The starting design was a 65-residue minibinder set against a TIGR02453 family protein from Bacteroidota, meeting a site made largely of loops.

Target sequence: MDFKHLLDFLSRLSKNNNKDWFDTHKKEYESLRKEWVDFVGESIRAFGAFDSAMLELDPKKCIFRINRDVRFSKNKDPYKNNFGMSLSSGGKASDFCGYYLHIQPGECFIAGGAYQPMPDKLAAIRQEIDYNFAAFHKIVLDKNFVAQFGSLSGDKLVRPPKGYDIDNPAVEYLKHKGFIAYRKVDDKTLFDKYFMKELITSGKTMKPLIDFLNQAISN

Starting binder sequence: MPEPVSQEEFVAWVREYRANGKPPNDEYIYLEDEKENFYKVRRKDFDIDEYAEKFGLYFLFLFFF

Predicted starting complex, target first:
Amino acid sequence: MDFKHLLDFLSRLSKNNNKDWFDTHKKEYESLRKEWVDFVGESIRAFGAFDSAMLELDPKKCIFRINRDVRFSKNKDPYKNNFGMSLSSGGKASDFCGYYLHIQPGECFIAGGAYQPMPDKLAAIRQEIDYNFAAFHKIVLDKNFVAQFGSLSGDKLVRPPKGYDIDNPAVEYLKHKGFIAYRKVDDKTLFDKYFMKELITSGKTMKPLIDFLNQAISN
Amino acid sequence: MPEPVSQEEFVAWVREYRANGKPPNDEYIYLEDEKENFYKVRRKDFDIDEYAEKFGLYFLFLFFF
Repeated sequence: MDFKHLLDFLSRLSKNNNKDWFDTHKKEYESLRKEWVDFVGESIRAFGAFDSAMLELDPKKCIFRINRDVRFSKNKDPYKNNFGMSLSSGGKASDFCGYYLHIQPGECFIAGGAYQPMPDKLAAIRQEIDYNFAAFHKIVLDKNFVAQFGSLSGDKLVRPPKGYDIDNPAVEYLKHKGFIAYRKVDDKTLFDKYFMKELITSGKTMKPLIDFLNQAISN
Repeated sequence: MPEPVSQEEFVAWVREYRANGKPPNDEYIYLEDEKENFYKVRRKDFDIDEYAEKFGLYFLFLFFF
């Protein structure tokens, strides 16, 4: 994957975000998309060494369309300014959470977990955290987890969710609506020949969180 | 005039939206408030600034990295 070319293309697309420009540069986009699918395939094989459920994924189904949904946005730009890779058990459409790589000029990141679980899955996650707080707390306080991702990310309620008391030992985690390991990536890190190793290290480090959440979702 | 809806109705709408990249019915948009109550409002009446003012910032359950 030529990340310098991808970031350059995404920057130019952002500055020329219209159909005429995109159509003129469509062959460039299709070439980058093909390289991206190949990188996703490489990532699937590499993640498979520690998470065998990833090996069943089709690389073409782990990427996103370049078109934006502008229906509810004041910004009417027709195209995204990013490429994304989503690796999850059962695929992108499943309820299971997984790993995510985001490529956007100046805004690249590695993430994983449950971004916006459905209300019934959110309830299941909270129930598991409440029941198994010692195990959950150990995962998010793990030295390697904290070194890479800091504290658990995701949107939080101000007040405890319905059915949980303010004096619950896990209450600050139960307030979460999203349960995310998040790590910013500098653009130049993508150009390192060892970037795949960094990606895999981050994936291994967040896997205990993903396993906990997916076990909760399975209940 | 947001109408209360069940969690089941909200989940069904969001699943179809995620699966197809578009809502199953363009007439309504579905919303969640800070207390995790669910509502629908006519799409023609939806204004993101007005919704945020009336319901806080727990609006559109939309997508994603």

All structures and outcomes described here are model predictions, and none was measured.

The binder's first helix lay along target M118 and P119, with its R15 paired with target D95 and its R18 hydrogen-bonded to the backbone of target Q116. From the binder's strands, E32 and E36 formed salt bridges with target K177, and N37 hydrogen-bonded to target K162. Binder Y17, I29, R43 and L62 gathered around target F72, while the aromatic tail reached target Y100 and Y115. Each mutant was compared with the baseline, the best design up to that point.

The R18Y mutant was predicted to underperform the starting design. Tyrosine still lay against target M118 but lost arginine's hydrogen bond to the Q116 backbone. A new contact between binder F59 and target F72 apparently did not compensate.

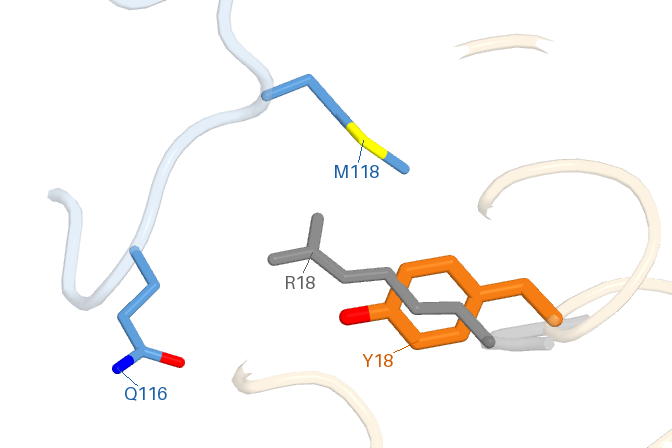
R18Y beside target Q116 and M118, with the old side chain gray, the new one orange and target residues blue. Dashes in these pictures mark polar contacts in a single prediction; the description keeps to bonds found in a majority of the models.

V11I was expected to improve binding, and it entered the baseline. Valine on the first helix had touched target P119, and isoleucine reached D120 as well. The extra carbon probably extended the fit while preserving valine's branched shape.

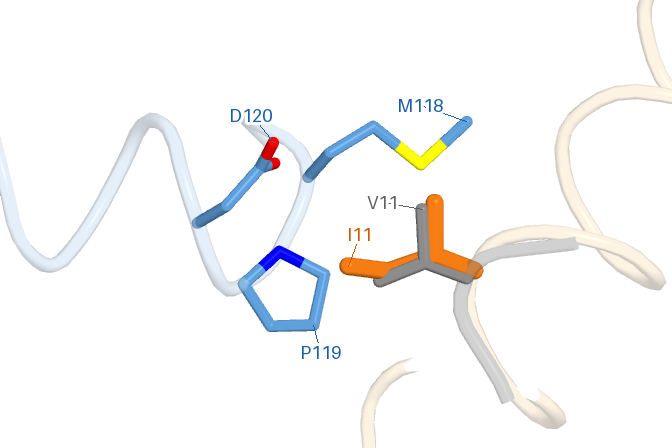
V11I with target M118, P119 and D120.

The N37W mutant's modelled grip was far looser than the baseline's. Asparagine on the second strand had hydrogen-bonded to target K162. The mutant could not be placed reliably, so its contacts are unknown, but a bulky indole would be a poor substitute for an amide accepting a bond from lysine.

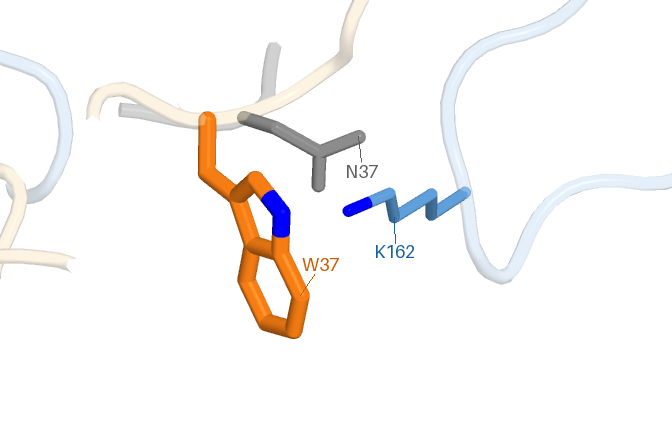
N37W laid onto the earlier design's pose, beside target K162.

G56F outperformed the baseline in the predictions and was kept. The loop glycine had made no lasting contact, whereas phenylalanine rested against target L157 and K177, plausibly covering the leucine and the lysine's hydrocarbon stem. The pose also shifted: binder Y58 met target Q116 and binder F59 met target F72, while binder F64 left target Y115. The benefit may therefore extend beyond the new ring.

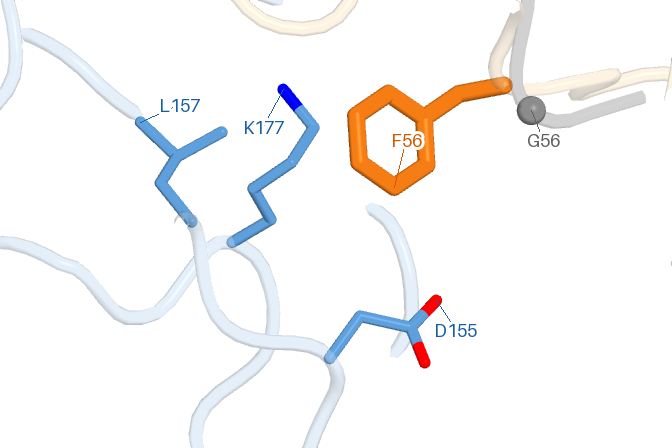
G56F with target D155, L157 and K177.

R43M/E53S/L62F, three loop edits, were together expected to strengthen binding and were carried forward. Methionine kept arginine's contact with target F72, position 53 had no steady partner before or after, and the new F62 only grazed target F64. Binder F46 and I48 also settled against target F72, and binder D49 against target K74. A more hydrophobic surround for F72 is a plausible explanation, though no single edit can take the credit.

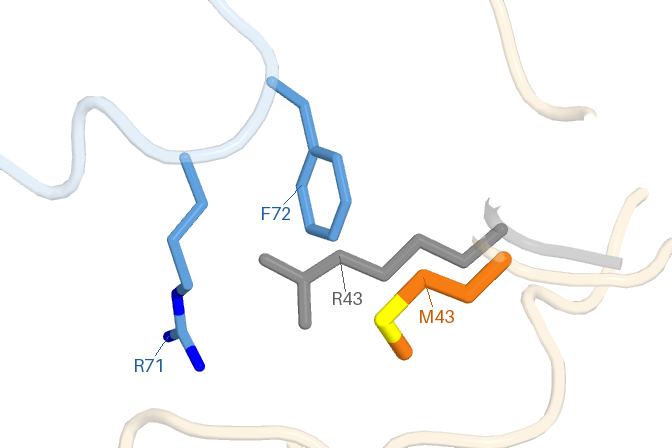
R43M with target R71 and F72.

The E36Y mutant's computed hold on the target was far weaker. Glutamate on the second strand had bridged target R126 and K177 while lying against L157. No dependable pose emerged with tyrosine, whose neutral ring presumably could not replace a carboxylate between two positive charges.

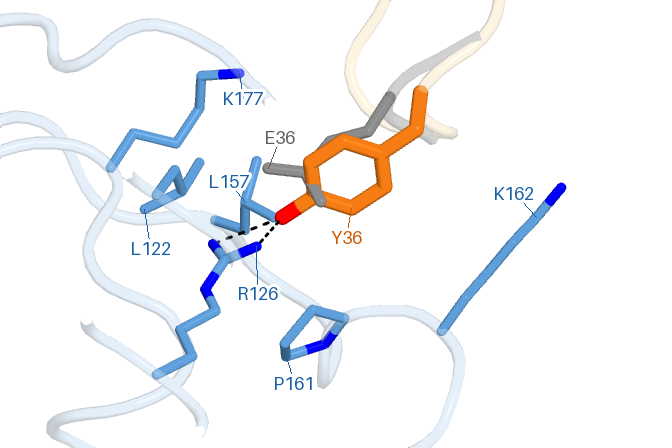
E36Y among target R126, L157, K162 and K177.

G21D/E36Y/F59L was predicted to fall far short of the baseline, and its placement was also uncertain. Beforehand, the backbone of binder G21 had hydrogen-bonded to target R71, and binder F59 had touched target F72. Because E36Y alone sufficed for a large loss, this mutant said little about the two loop edits.

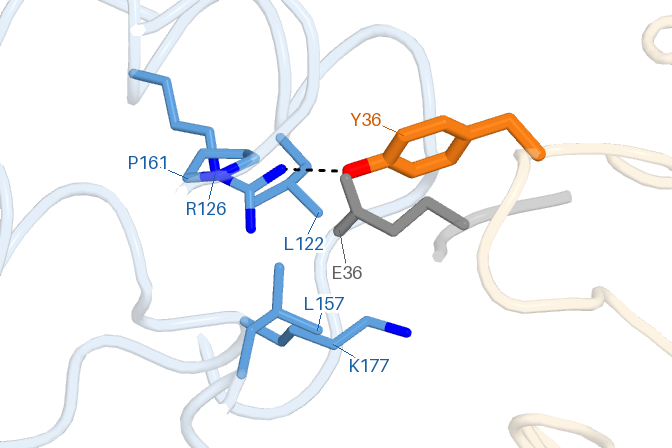
E36Y in the triple mutant, with target R126, L157 and K177.

R18M was expected to weaken binding greatly. In this baseline, arginine hydrogen-bonded to both the backbone and side chain of target Q116 and leaned on M118. Methionine made neither bond and scarcely reached M118, suggesting that a long chain was insufficient without arginine's donor groups. Binder I48 also lost target F72, and binder Y58 lost target P119.

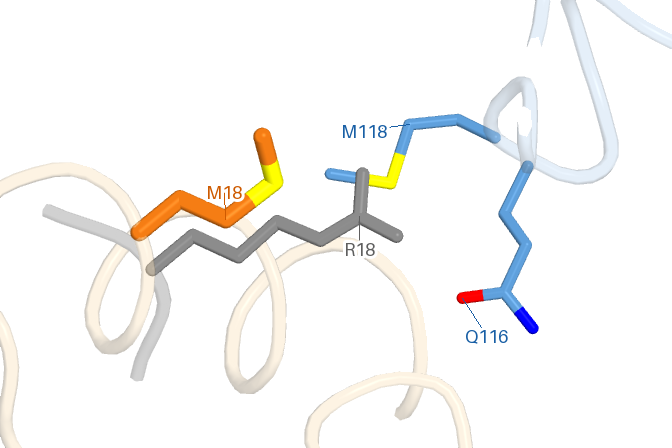
R18M with target Q116 and M118.

The G21E mutant's predicted grip was about as tight as before, and the baseline stayed unchanged. The loop exchanged its backbone hydrogen bond to target R71 for salt bridges with target K80 and K92 and a contact with R65, while binder D26 paired with R71. However, binder R18 lost its bond to the target Q116 side chain, and binder I48 and Y58 left target F72 and P119, respectively. The gains and losses may have cancelled.

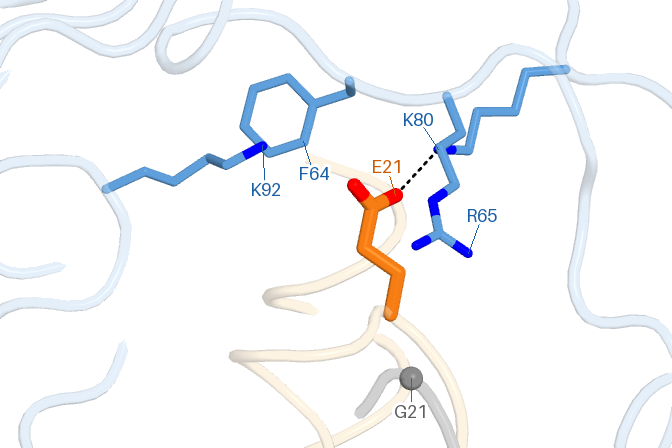
G21E with target F64, R65, K80 and K92.

I11L was computed to underperform the baseline by a wide margin. Leucine kept isoleucine's contacts with target P119 and D120 and added M118, so the local contacts did not explain the loss. Its different branching may have reseated the helix. Although binder F56 and Y58 found new partners, F56 left target L157, binder Q7 left target P119, and binder R18 lost the target Q116 side chain.

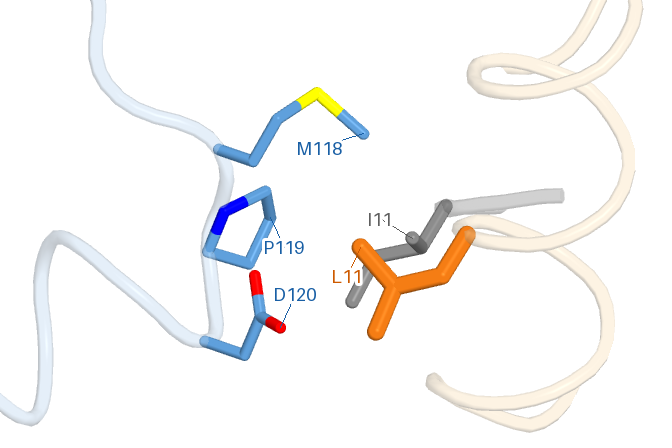
I11L with target M118, P119 and D120.

E32S/F62Y/F65M was expected to reduce binding sharply. Serine gave up the first strand's salt bridge with target K177. In the tail, methionine lost the terminal phenylalanine's contacts with target F109, I180 and Y182, and position 62 went from brushing target F64 to brushing Q116. Losing either the charge pair or the aromatic packing could have mattered, and this mutant did not separate them.

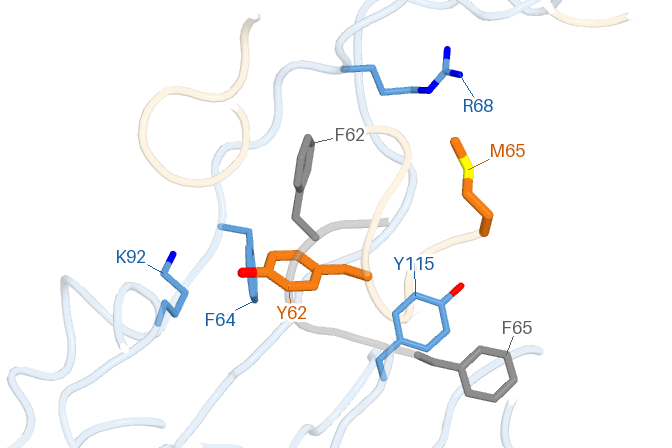
F65M and F62Y with target F64, R68, K92 and Y115, the old binder laid onto the new pose.

The V14A/F38Y/F64I mutant's modelled grip was looser. Alanine on the first helix still touched target M118, and tyrosine on the second strand still touched target P119. In the tail, isoleucine lost phenylalanine's contact with target Y100 and only skimmed Y115. Binder R18 turned from target Q116 to A93 and D95, and binder Y17 left target F72. Reduced packing and the redirected arginine may both have contributed.

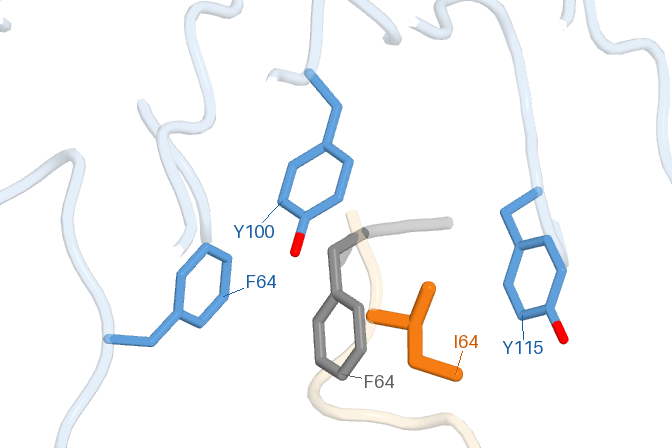
Binder F64I with target F64, Y100 and Y115.

R18L performed far below the baseline in the predictions. Like methionine, leucine lost both hydrogen bonds to target Q116 and made only marginal contact with M118, and the same contacts of binder I48 and Y58 disappeared. This strengthened the inference that hydrophobic bulk could not stand in for arginine here.

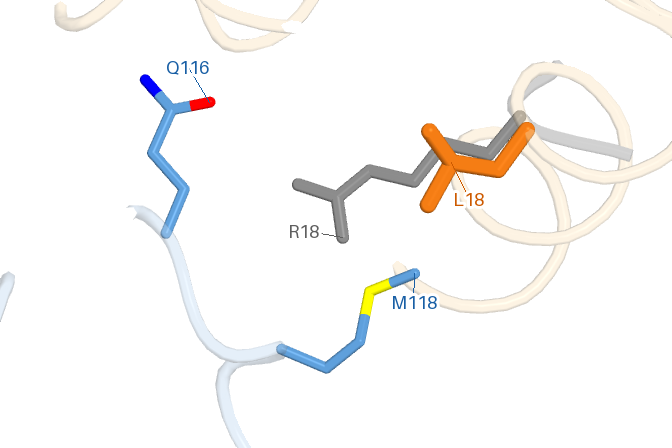
R18L with target Q116 and M118.

E32M was expected to weaken binding severely. Methionine remained just within reach of target K177 but could not form glutamate's salt bridge, and binder E36 slipped off target L157, among other changes. As a single edit, it pointed to the charge at position 32 more directly than the triple mutant containing E32S had.

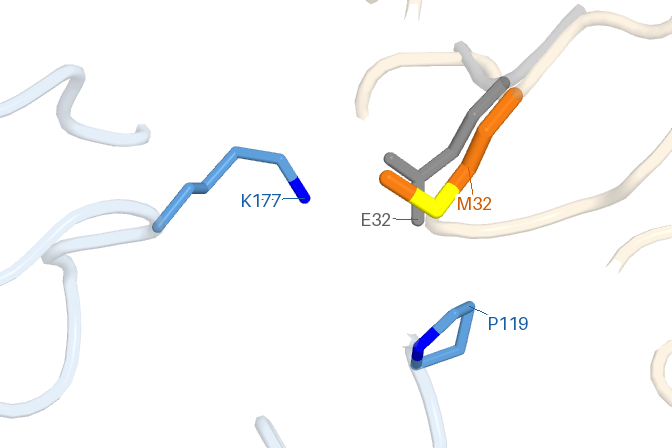
E32M with target P119 and K177.

The R18T/L57H/F64V mutant's predicted hold was far looser, and no trustworthy pose was found. In the baseline, binder R18 had bonded to target Q116, binder L57 had lightly touched that same residue, and binder F64 had rested on target Y100. The other edits at position 18 made the short threonine a likely contributor, but its effect was not isolated.

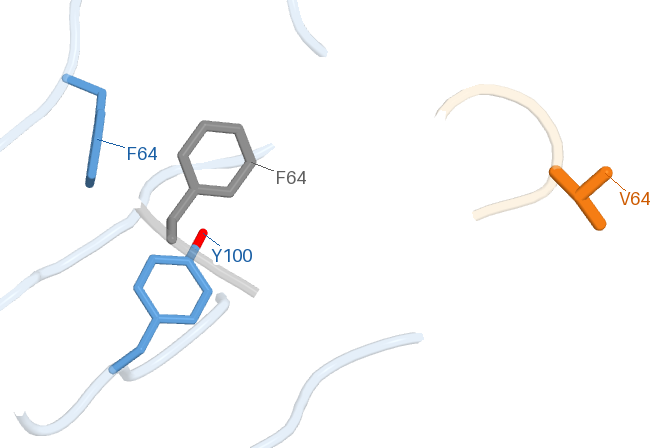
Binder F64V laid onto the earlier design's pose, with target F64 and Y100.

I29V was predicted to outperform the baseline and was adopted. The smaller side chain on the first strand kept its contact with target F72, while binder P23 gained target R71 and binder F65 gained target F64. Removing one carbon may have let the binder settle more closely while retaining the beta branching that suits a strand.

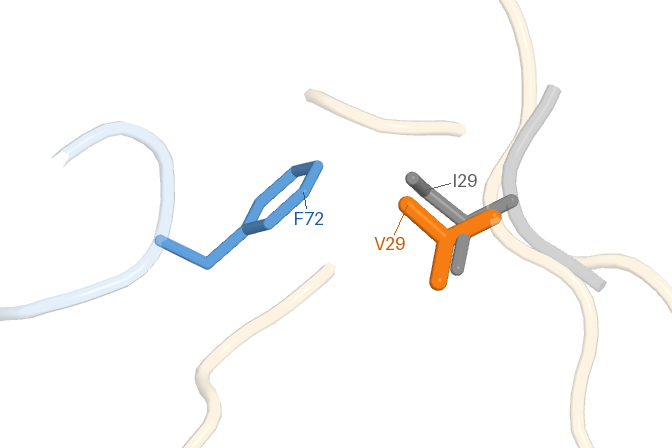
I29V beside target F72.

R18N was expected to impair binding greatly and was not kept. Arginine had again held target Q116 and M118, whereas the mutant could not be positioned with confidence. Asparagine can donate hydrogen bonds but is much shorter and uncharged, so polarity alone seemed insufficient.

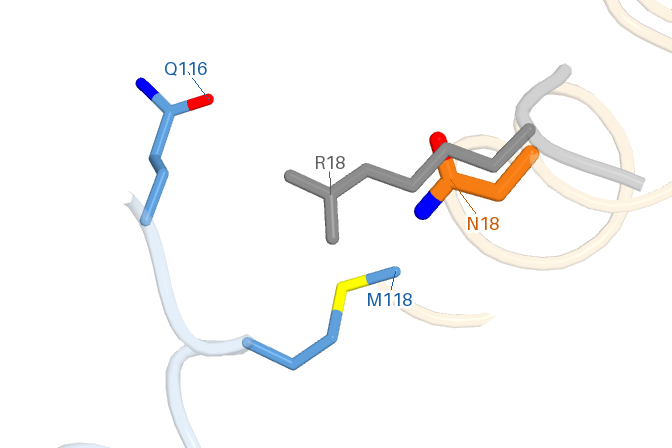
R18N laid onto the earlier design's pose, with target Q116 and M118.

The best design overall carried V11I/I29V/R43M/E53S/G56F/L62F. It was predicted to bind far better than the starting design, with a confidently modelled interface.

Final binder sequence: MPEPVSQEEFIAWVREYRANGKPPNDEYVYLEDEKENFYKVRMKDFDIDEYASKFFLYFLFFFFF

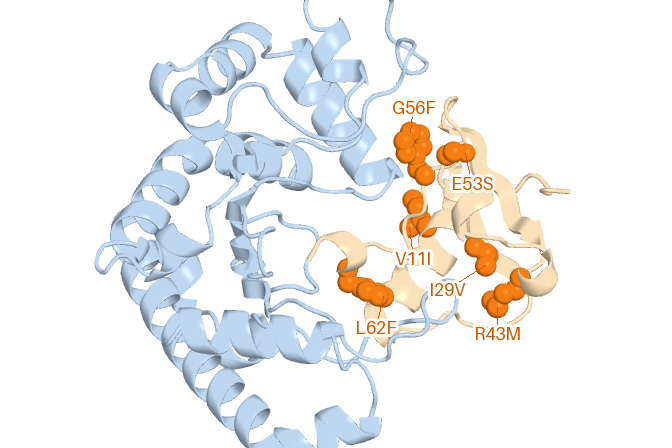
The whole final complex, with the target pale blue, the binder pale orange and side chains that differ from the start as orange spheres.

For this target, the predictions favored keeping the binder's polar anchors: arginine at 18 to reach the target Q116 backbone, glutamates at 32 and 36 for target K177 and, from 36, R126, and asparagine at 37 for target K162. Every replacement tried at these positions lowered predicted binding, although 36 and 37 were tested only with large aromatics. Adding salt bridges from binder position 21 brought no net gain.

Around those anchors, the predictions favored closely fitted hydrophobic side chains: isoleucine at 11 against target P119 and D120, phenylalanine at 56 against target L157 and K177, and valine at 29 beside target F72. In the final model, binder Y17, M43, F46, I48 and F59 also surrounded F72, and the aromatic tail covered target Y100 and Y115, though support for M43 and the tail came only from combined edits. The changes to avoid were neutralizing either glutamate anchor, replacing R18, putting a bulky ring at 37, and treating leucine as interchangeable with isoleucine at 11.